# Nanobody side chains at the surface of a DUF7662 domain

The target is a DUF7662 domain-containing protein from Alphaproteobacteria. Its binding site spans exposed strands, neighbouring loops and a helical patch, with hydrophobic side chains set among many acidic ones.

Target sequence: MSAPRYARLRAYLAGLEGDPATLTFETIEEIVGGELPEAARADEDWWSNEPGQIVRRQTEGWLDAGYIVADVDLERGVARFVED

Starting nanobody (VHH): QVQLVETGGGLVQAGGSLRLSCVASGGTLDDYIVGWFRQAPGKERDFVAGIVVRSGSTYYQDSVKGRFTISRDNAKNTVYLQMNSLKPEDTAVYYCKAVDRGRRSLLSTGGVWGRGTLVTVSS

The two are predicted to dock like this:
């Protein structure tokens, strides 16, 4: 069962104790143990902090750690996480 | 929707200091990420510093770390950029931007921009 792949991202961010983190998509893939979906590489809204009306499992990876995505740069493949 | 106005730009000598203000109206900044961007002539608009208004968490472009400080005054609905040890390469029009932290990030195409304030650093 790979549903908890974003639990690994949550654990990583929780271990930073409030420090900001700038992570490449490659590094995020290493943390979660698999490739990010195409939407993460093509669509800014995939990184949105709002859960919306459809549960998005990726937000559990940062919101449940007390972080938000403050910036995403799709061209460089980088996301910045900051404590909320 | 909030509206943003930047103030505090001007001419300053290299090594000097300047404080920019981003004053919001039409709503509170409490649920926003606010950032400063700058655009030098002939260049793209570049990120400078950001703040999660609710938590006060800040982050910076490497080239300004240690020289610039972003801060907030929630009672005045205002975000500041304190710029110290200014260099001629800091010359630019400075813009503030606000995005709803639930929906967007600072680099997204949405959000609200101010009109900008010019900072000129002479040698």
């Amino acid at each position: 069962m790979s549903a908890p792949r974003y639990a690994r991202l949550r654990a990583y961010l929780a271990g930073l104790e409030g420090d900001p983190a700038t992570l490449t998509f490659e590094t995020i893939e290493e943390i979660v143990g698999g490739e990010l979906p195409e939407a993460a590489r093509a669509d800014e809204d995939w990184w949105s902090n709002e859960p919306g009306q459809i549960v998005r499992r990726q937000t559990e990876g940062w919101l449940d750690a007390g972080y938000i995505v403050a910036d995403v740069d799709l061209e460089r493949g980088v996301a910045r996480f900051v404590e909320d | 929707q909030v509206q943003l106005v930047e103030t505090g730009g001007g001419l300053v000598q290299a090594g000097g200091s300047l404080r920019l203000s981003c004053v919001a109206s039409g709503g509170t900044l409490d649920d926003y990420i606010v950032g400063w961007f700058r655009q030098a002539p002939g260049k793209e608009r570049d990120f400078v510093a950001g703040i999660v208004v609710r938590s006060g968490s800040t982050y910076y472009q490497d080239s300004v770390k240690g020289r610039f400080t972003i801060s907030r005054d929630n009672a005045k609905n205002t975000v500041y950029l304190q710029m110290n040890s200014l260099k001629p390469e800091d010359t630019a029009v400075y813009y503030c931007k606000a995005v709803d932290r639930g929906r967007r990030s600072l680099l997204s195409t949405g959000g609200v921009w101010g009109r900008g304030t010019l900072v000129t650093v002479s040698s």

Numbering is sequential along each chain, without an antibody scheme. All structures and effects here are computed predictions, and none has been confirmed by experiment.

The nanobody starts with CDR1 and CDR2 against the target's Ile68, Ala70 and Val82. CDR3 runs past the target's Ser48 to Glu50, then pairs backbone to backbone with its Ala70. Every change below is made to the nanobody, in the best design so far.

## CDR2 and the strand face

The first step changes Val52 to Phe and Tyr59 to Thr, both in CDR2, and gives a far poorer predicted binder. Val52 normally rests on the target's Ile68 and Val82, while Tyr59 covers the strand face and hydrogen bonds to the target's Asp71. The variant has no reliable pose, so its contacts cannot tell us why. Both changes are dropped.

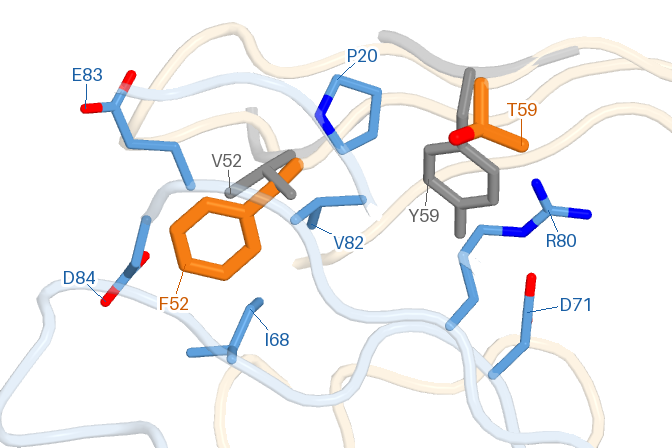
Val52 to Phe and Tyr59 to Thr overlaid on the earlier pose near target Ile68, Asp71 and Val82, with old side chains gray, new ones orange and target residues blue. Throughout, dashed lines are the polar contacts of just the one model drawn; the discussion ignores those that don't recur across predictions.

Next, Val52 to Tyr is paired with Arg101 to Trp in CDR3, and the modelled interface deteriorates sharply. Arg101 lies on the target's Ile68 and forms a salt bridge with its Asp84. Trp cannot supply that charge, and both changes add bulk near Ile68. Either could matter, but no dependable pose emerges, and the starting design stays.

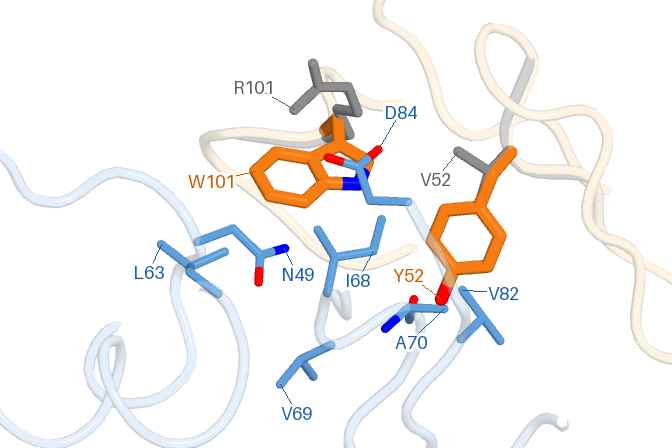
Val52 to Tyr and Arg101 to Trp overlaid on the earlier pose, near target Ile68, Val82 and Asp84.

## CDR3 between helix and strand

Changing Ser105 to His and Leu107 to Ser, both in CDR3, is expected to enhance affinity greatly. Ser105 reaches only the target's Asp71 and Val72. His105 also lies against Glu44, Trp47, Val69 and Ala70, hydrogen bonding to Glu44 and the backbone of Trp47. A polar ring seems well suited to this partly hydrophobic, partly acidic recess.

Ser107 trades leucine's packing on the target's Asp71 to Asp73 for a side-chain hydrogen bond to Asp71, and the nanobody's Ser108 gains one to the target's Glu44. The credit belongs to the pair, and both are carried forward.

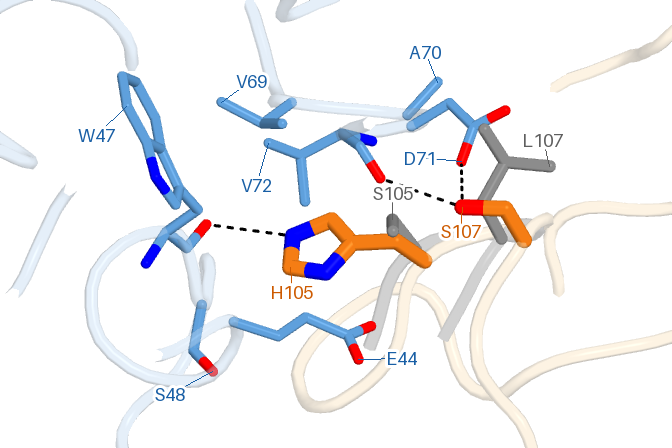
Ser105 to His and Leu107 to Ser, with target Glu44, Trp47, Asp71 and Val72.

## CDR2, the framework and neighbouring CDR3 positions

Val52 to Phe and Tyr59 to Thr now return on this new background, where they are predicted to stabilize the complex strongly. Phe52 lies on the target's Ile68 and Asp84, in place of valine's Ile68 and Val82. Thr59 keeps tyrosine's contact with the target's Arg80 and Val82 but leaves Pro20 and Ala70.

The framework also joins in: the nanobody's Phe47 meets the target's Asp71, and its Asp46 forms a salt bridge with the target's Arg76. Perhaps the shorter Thr lets it approach, at the cost of some CDR3 backbone bonds to the target's Asn49. Both changes are kept. Their opposite result in the first step suggests that they depend on the altered CDR3.

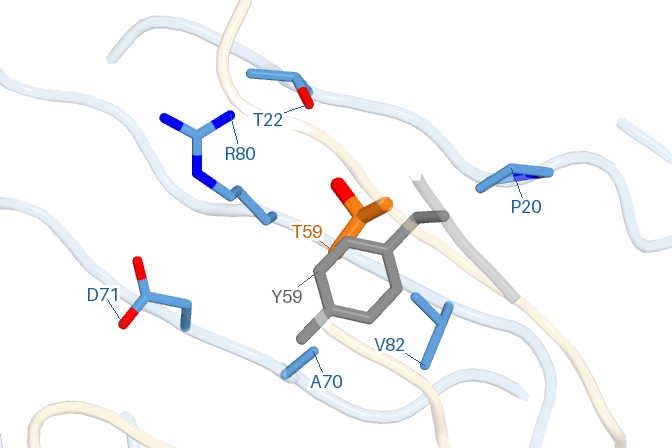
Tyr59 to Thr, with target Thr22, Arg80 and Val82.

With Ser57 to Asp in CDR2 and Ser108 to Tyr in CDR3, predicted affinity falls steeply. Ser57 fits against the target's Val82 and Glu83, bonding to the latter's backbone, while Ser108 now only grazes the target's Asp45. A carboxylate beside Glu83 could be repelled, but with no trustworthy pose that remains a guess. Neither change is kept.

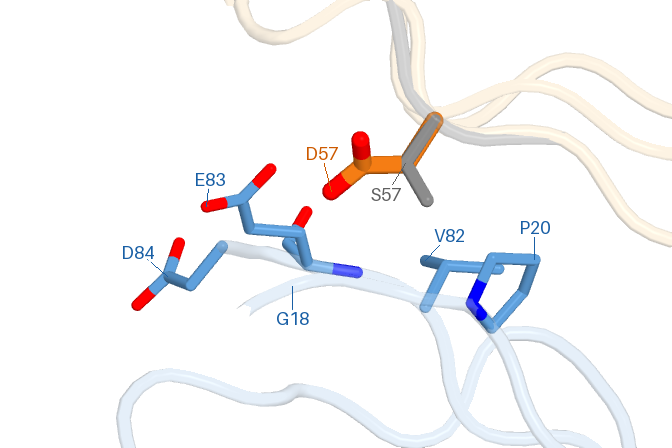
Ser57 to Asp overlaid on the earlier pose, near target Val82, Glu83 and Asp84.

The following step, Thr58 to Asn in CDR2 with Gly102 to His in CDR3, yields a better predicted binder. Both positions are peripheral. Residue 58 skims the target's Pro20 and Val82 before and after, and His102 merely adds Pro51 to glycine's faint contact with the target's Asn49 and Glu50. Framework Gln61 newly rests on the target's Arg76, but the contacts do little to explain the gain. This becomes the best design so far.

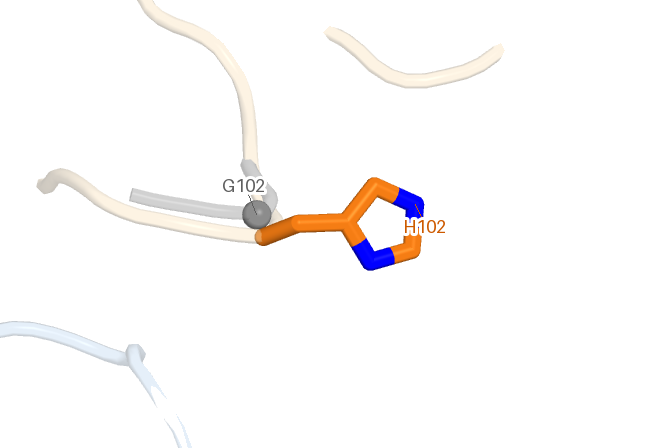
Gly102 to His, with no target residue close enough to be drawn.

## The CDR3 strand contact and its CDR2 counterpart

Leu106 to Val together with Ser108 to Phe, both in CDR3, is expected to reduce affinity severely. Leu106 pairs its backbone with the target's Ala70 and lays its side chain on Ala70 and Asp71. The shorter Val may cover them less well, or a ring may not fit at 108, beside the target's Asp45. The variant cannot be placed with confidence and is set aside.

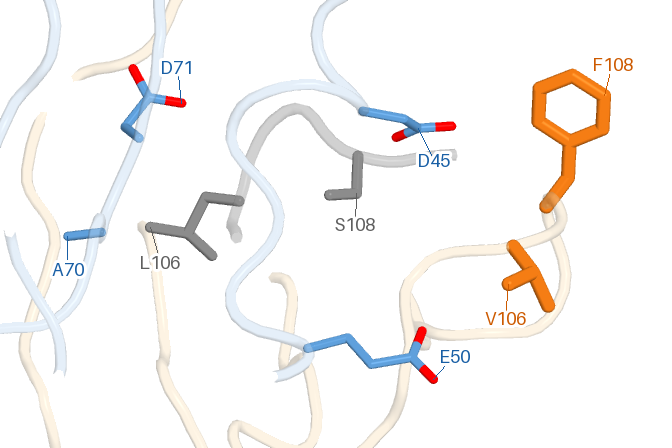
Leu106 to Val and Ser108 to Phe overlaid on the earlier pose, near target Asp45, Ala70 and Asp71.

Also in CDR3, Arg103 to Gly and His105 to Tyr leave the modelled interface about as good as before. Tyr105 still lies on the target's Glu44, Trp47, Asp71 and Val72, but loses Val69, Ala70 and histidine's bond to the Glu44 backbone. Gly103 makes backbone bonds to the target's Ser48 and Asn49, which Arg103 only brushes.

The nanobody's Arg104 gains salt bridges to the target's Glu44 and Asp45, while the framework loses Arg76. Gains and losses may cancel, and the best design so far stands.

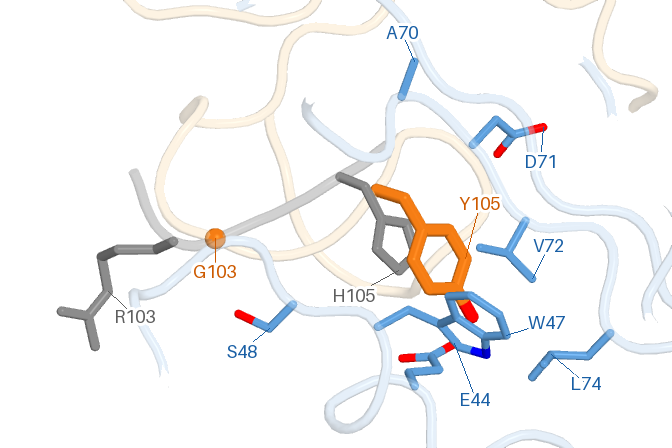
Arg103 to Gly and His105 to Tyr, with target Glu44, Trp47, Ser48 and Val72.

Ser57 to His in CDR2, combined with Ser107 to Asn in CDR3, is predicted to destabilize the complex badly. Both serines make close hydrogen bonds, Ser57 to the target's Glu83 backbone and Ser107 to its Asp71 and Val72. Larger groups may disturb that spacing, though there is no credible pose to check. Both serines stay.

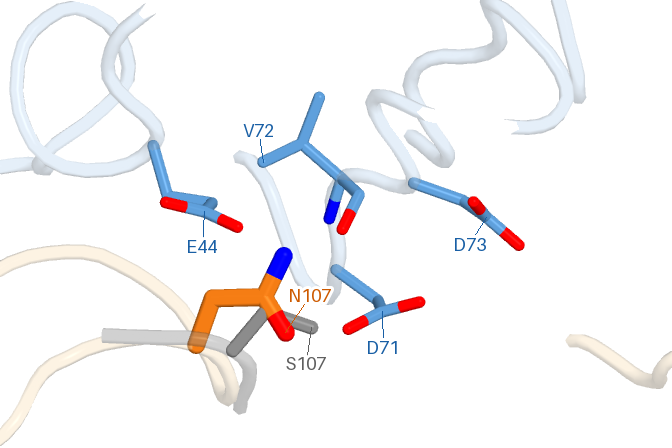
Ser107 to Asn overlaid on the earlier pose, near target Glu44, Asp71, Val72 and Asp73.

Changing Ser107 to Ala and Thr109 to His in CDR3 makes little difference to predicted affinity. Ala107 gives up serine's hydrogen bonds and simply sits against the target's Glu44 and Val72. His109 has no lasting contact, where Thr109 just reaches the target's Asp45. This suggests that small size matters more at 107 than the hydroxyl does. The changes are not adopted.

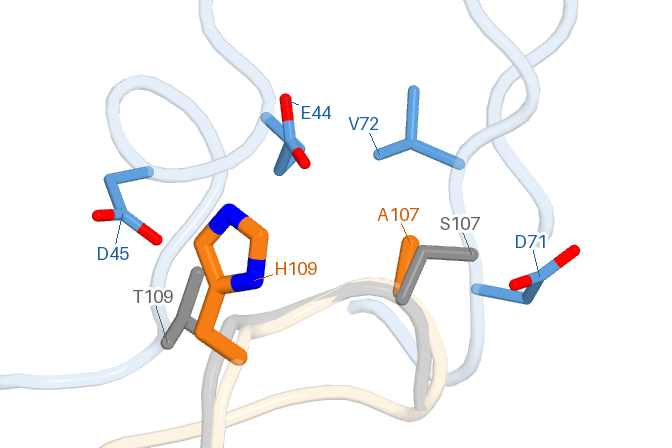
Ser107 to Ala and Thr109 to His, with target Glu44, Asp45, Asp71 and Val72.

Ser55 to Arg in CDR2 and Ser107 to Tyr in CDR3 make a much poorer predicted binder, which is discarded. Ser55 bonds to the target's Glu83 backbone, and Ser107 tucks against its Asp71 and Val72. Both replacements are far bulkier, so crowding is plausible, but the pose is too uncertain to show it.

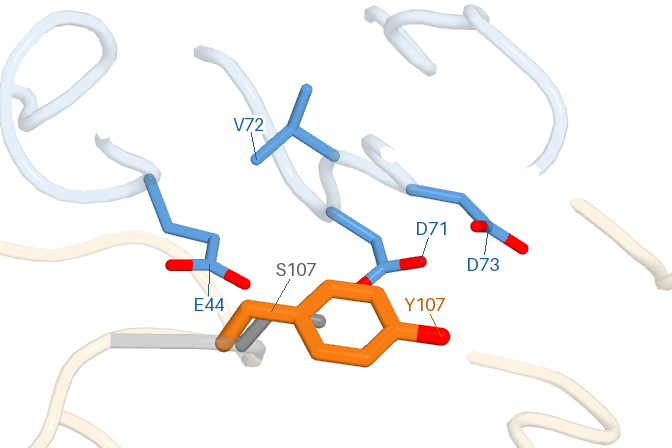
Ser107 to Tyr overlaid on the earlier pose, near target Asp71, Val72 and Asp73.

When Ser57 goes to Asn and Ser107 also goes to Asn, the modelled interface deteriorates greatly. Asn57 keeps the bond to the target's Glu83 backbone but no longer packs on that residue. Asn107 keeps the bond to the target's Val72 and loses those to Asp71. The nanobody's Ser55, Thr59 and Leu106 each lose contact too, as though slightly longer side chains ease the surfaces apart. The serines remain.

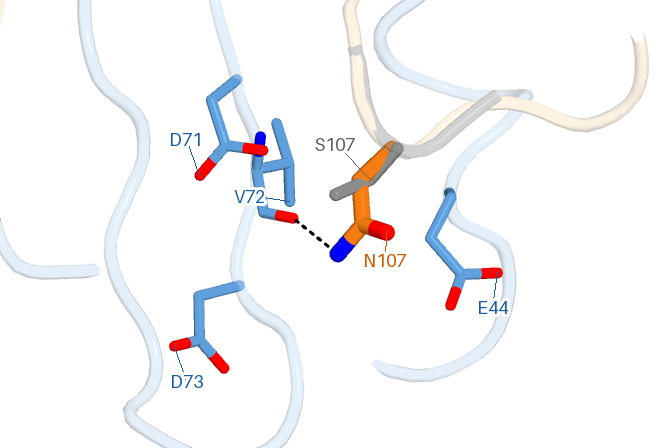
Ser107 to Asn, with target Asp71, Val72 and Asp73.

## The strand face and its borders

Taking CDR2's Thr59 back to Tyr while changing CDR3's His105 to Ile is expected to reduce affinity considerably. Ile105 still covers the target's Val69 to Val72 but loses Glu44 and Trp47, so it no longer links strand and helix. Tyr59 adds packing on the target's Ala70 and Asp71 but lacks threonine's hydrogen bond to Thr22.

The framework contacts through Asp46 and Phe47 disappear, consistent with Tyr holding the framework away, although the two effects cannot be separated. Thr59 and His105 stay.

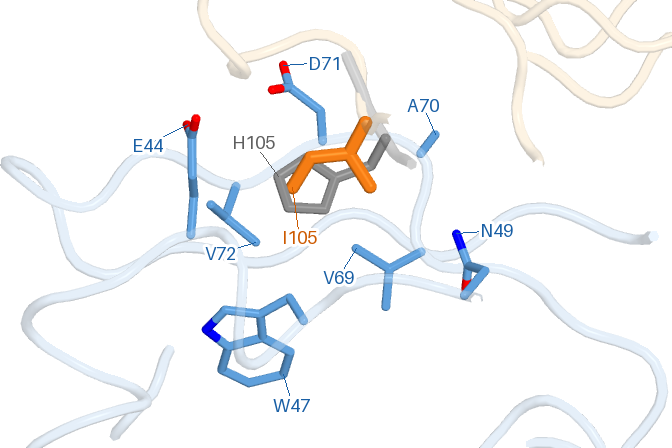
His105 to Ile, with target Glu44, Trp47 and Val69 to Val72.

Ser57 to Ala in CDR2 with Arg103 to Gln in CDR3 is predicted to destabilize the complex heavily and is not kept. Ala lacks the hydroxyl that bonds to the target's Glu83 backbone. Arg103 has little contact and gave way to Gly earlier without a net cost, so position 57 is the likelier cause. No reliable pose is available to confirm this.

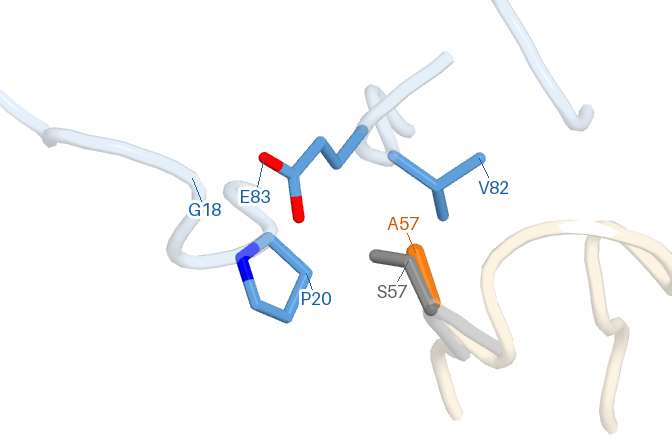
Ser57 to Ala overlaid on the earlier pose, near target Pro20, Val82 and Glu83.

Ile33 to Gly in CDR1, alongside Arg104 to Leu in CDR3, gives a poorer predicted binder. Gly33 loses isoleucine's packing on the target's Ile68 and Ala70. The nanobody's Phe52 shifts from the target's Asp84 to Ala70 and Val82, perhaps filling the gap, while Ser55 and Ser57 loosen their hold on Glu83. Leu104 preserves the backbone bond to the target's Asn49 but removes a positive charge near an acidic surface. Neither change is retained.

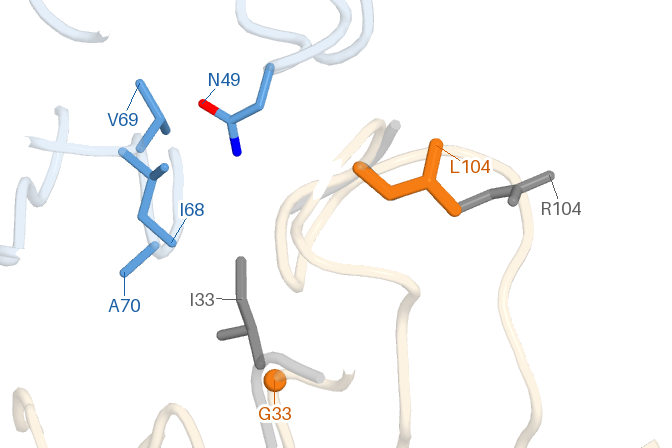
Ile33 to Gly and Arg104 to Leu, with target Asn49, Ile68 and Ala70.

With Ser57 to Arg in CDR2 and Ser107 to Arg in CDR3, the modelled interface deteriorates markedly. Salt bridges do form, from Arg57 to the target's Glu83 and from Arg107 to its Asp71 and Asp73. However, Arg57 loses serine's backbone bond and its contact with Val82, and Arg107 approaches the target's like-charged Arg76. The nanobody's Thr59, Gln61 and Leu106 also lose contacts. Charge pairing apparently cannot make up for the disturbed fit, and the variant is dropped.

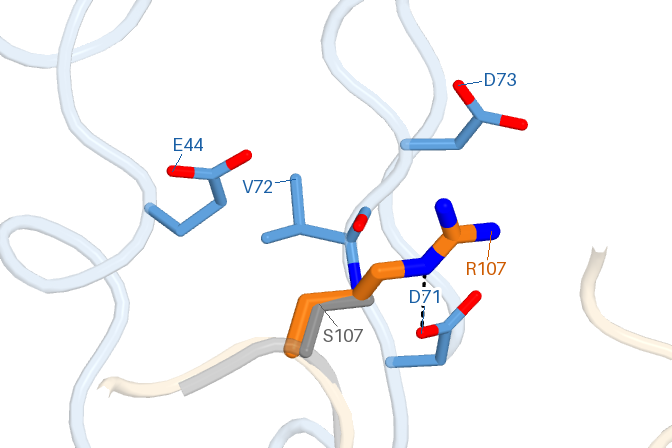
Ser107 to Arg, with target Glu44, Asp71, Val72 and Asp73.

Ser55 to Tyr in CDR2 plus Leu106 to Ala in CDR3 is expected to reduce affinity sharply. Tyr is probably too long to copy serine's bond to the target's Glu83 backbone, and Ala removes most of the side chain covering its Ala70 and Asp71. Without a convincing pose, the cause stays open, and both changes are left out.

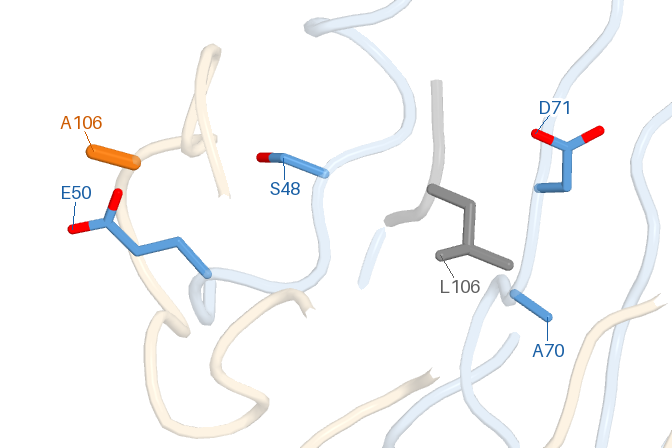
Leu106 to Ala overlaid on the earlier pose, near target Ala70 and Asp71.

## What this target wants from a binder

The best design overall carries Phe52, Asn58, Thr59, His102, His105 and Ser107. It has a confidently modelled interface and is a far better predicted binder than the starting nanobody.

Its sequence: QVQLVETGGGLVQAGGSLRLSCVASGGTLDDYIVGWFRQAPGKERDFVAGIFVRSGSNTYQDSVKGRFTISRDNAKNTVYLQMNSLKPEDTAVYYCKAVDRHRRHLSSTGGVWGRGTLVTVSS

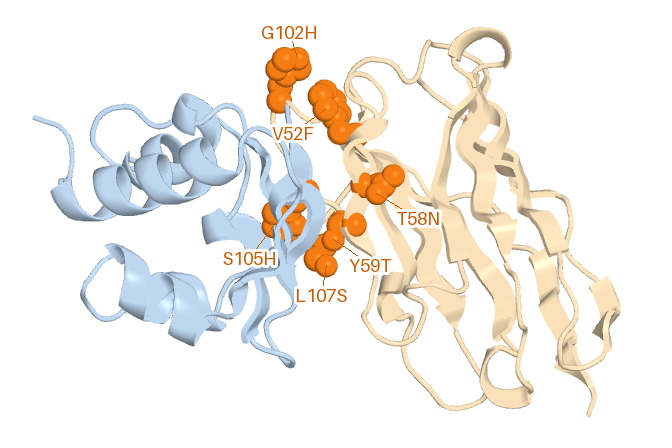
The whole final complex, with the target pale blue, the nanobody pale orange and side chains that differ from the start as orange spheres.

Since all changes came in pairs, the preferences at single positions are inferences. In CDR3, the predictions favor a polar ring at 105, His or possibly Tyr, spanning the target's Glu44, Trp47 and Val72. They favor Leu106 on the target's Ala70 and Asp71, and a small Ser or Ala at 107.

Around the target's Ile68, they favor hydrophobic cover from Ile33 and Phe52, with Arg101 reaching Asp84. Ser55 and Ser57 suit the target's Glu83 backbone, and a short Thr59 goes with framework contacts to its Asp71, Arg76 and Arg80. Phe52 and Thr59 are favored only once His105 and Ser107 are present, while Asn58 and His102 help as a pair for unclear reasons.

The predictions argue against replacing Ser55 or Ser57, shortening Ile33 or Leu106, and putting Ile at 105, bulk at 107 or an aromatic ring at 108. Acidic as this site is, they favor a close fit over long side chains that add salt bridges.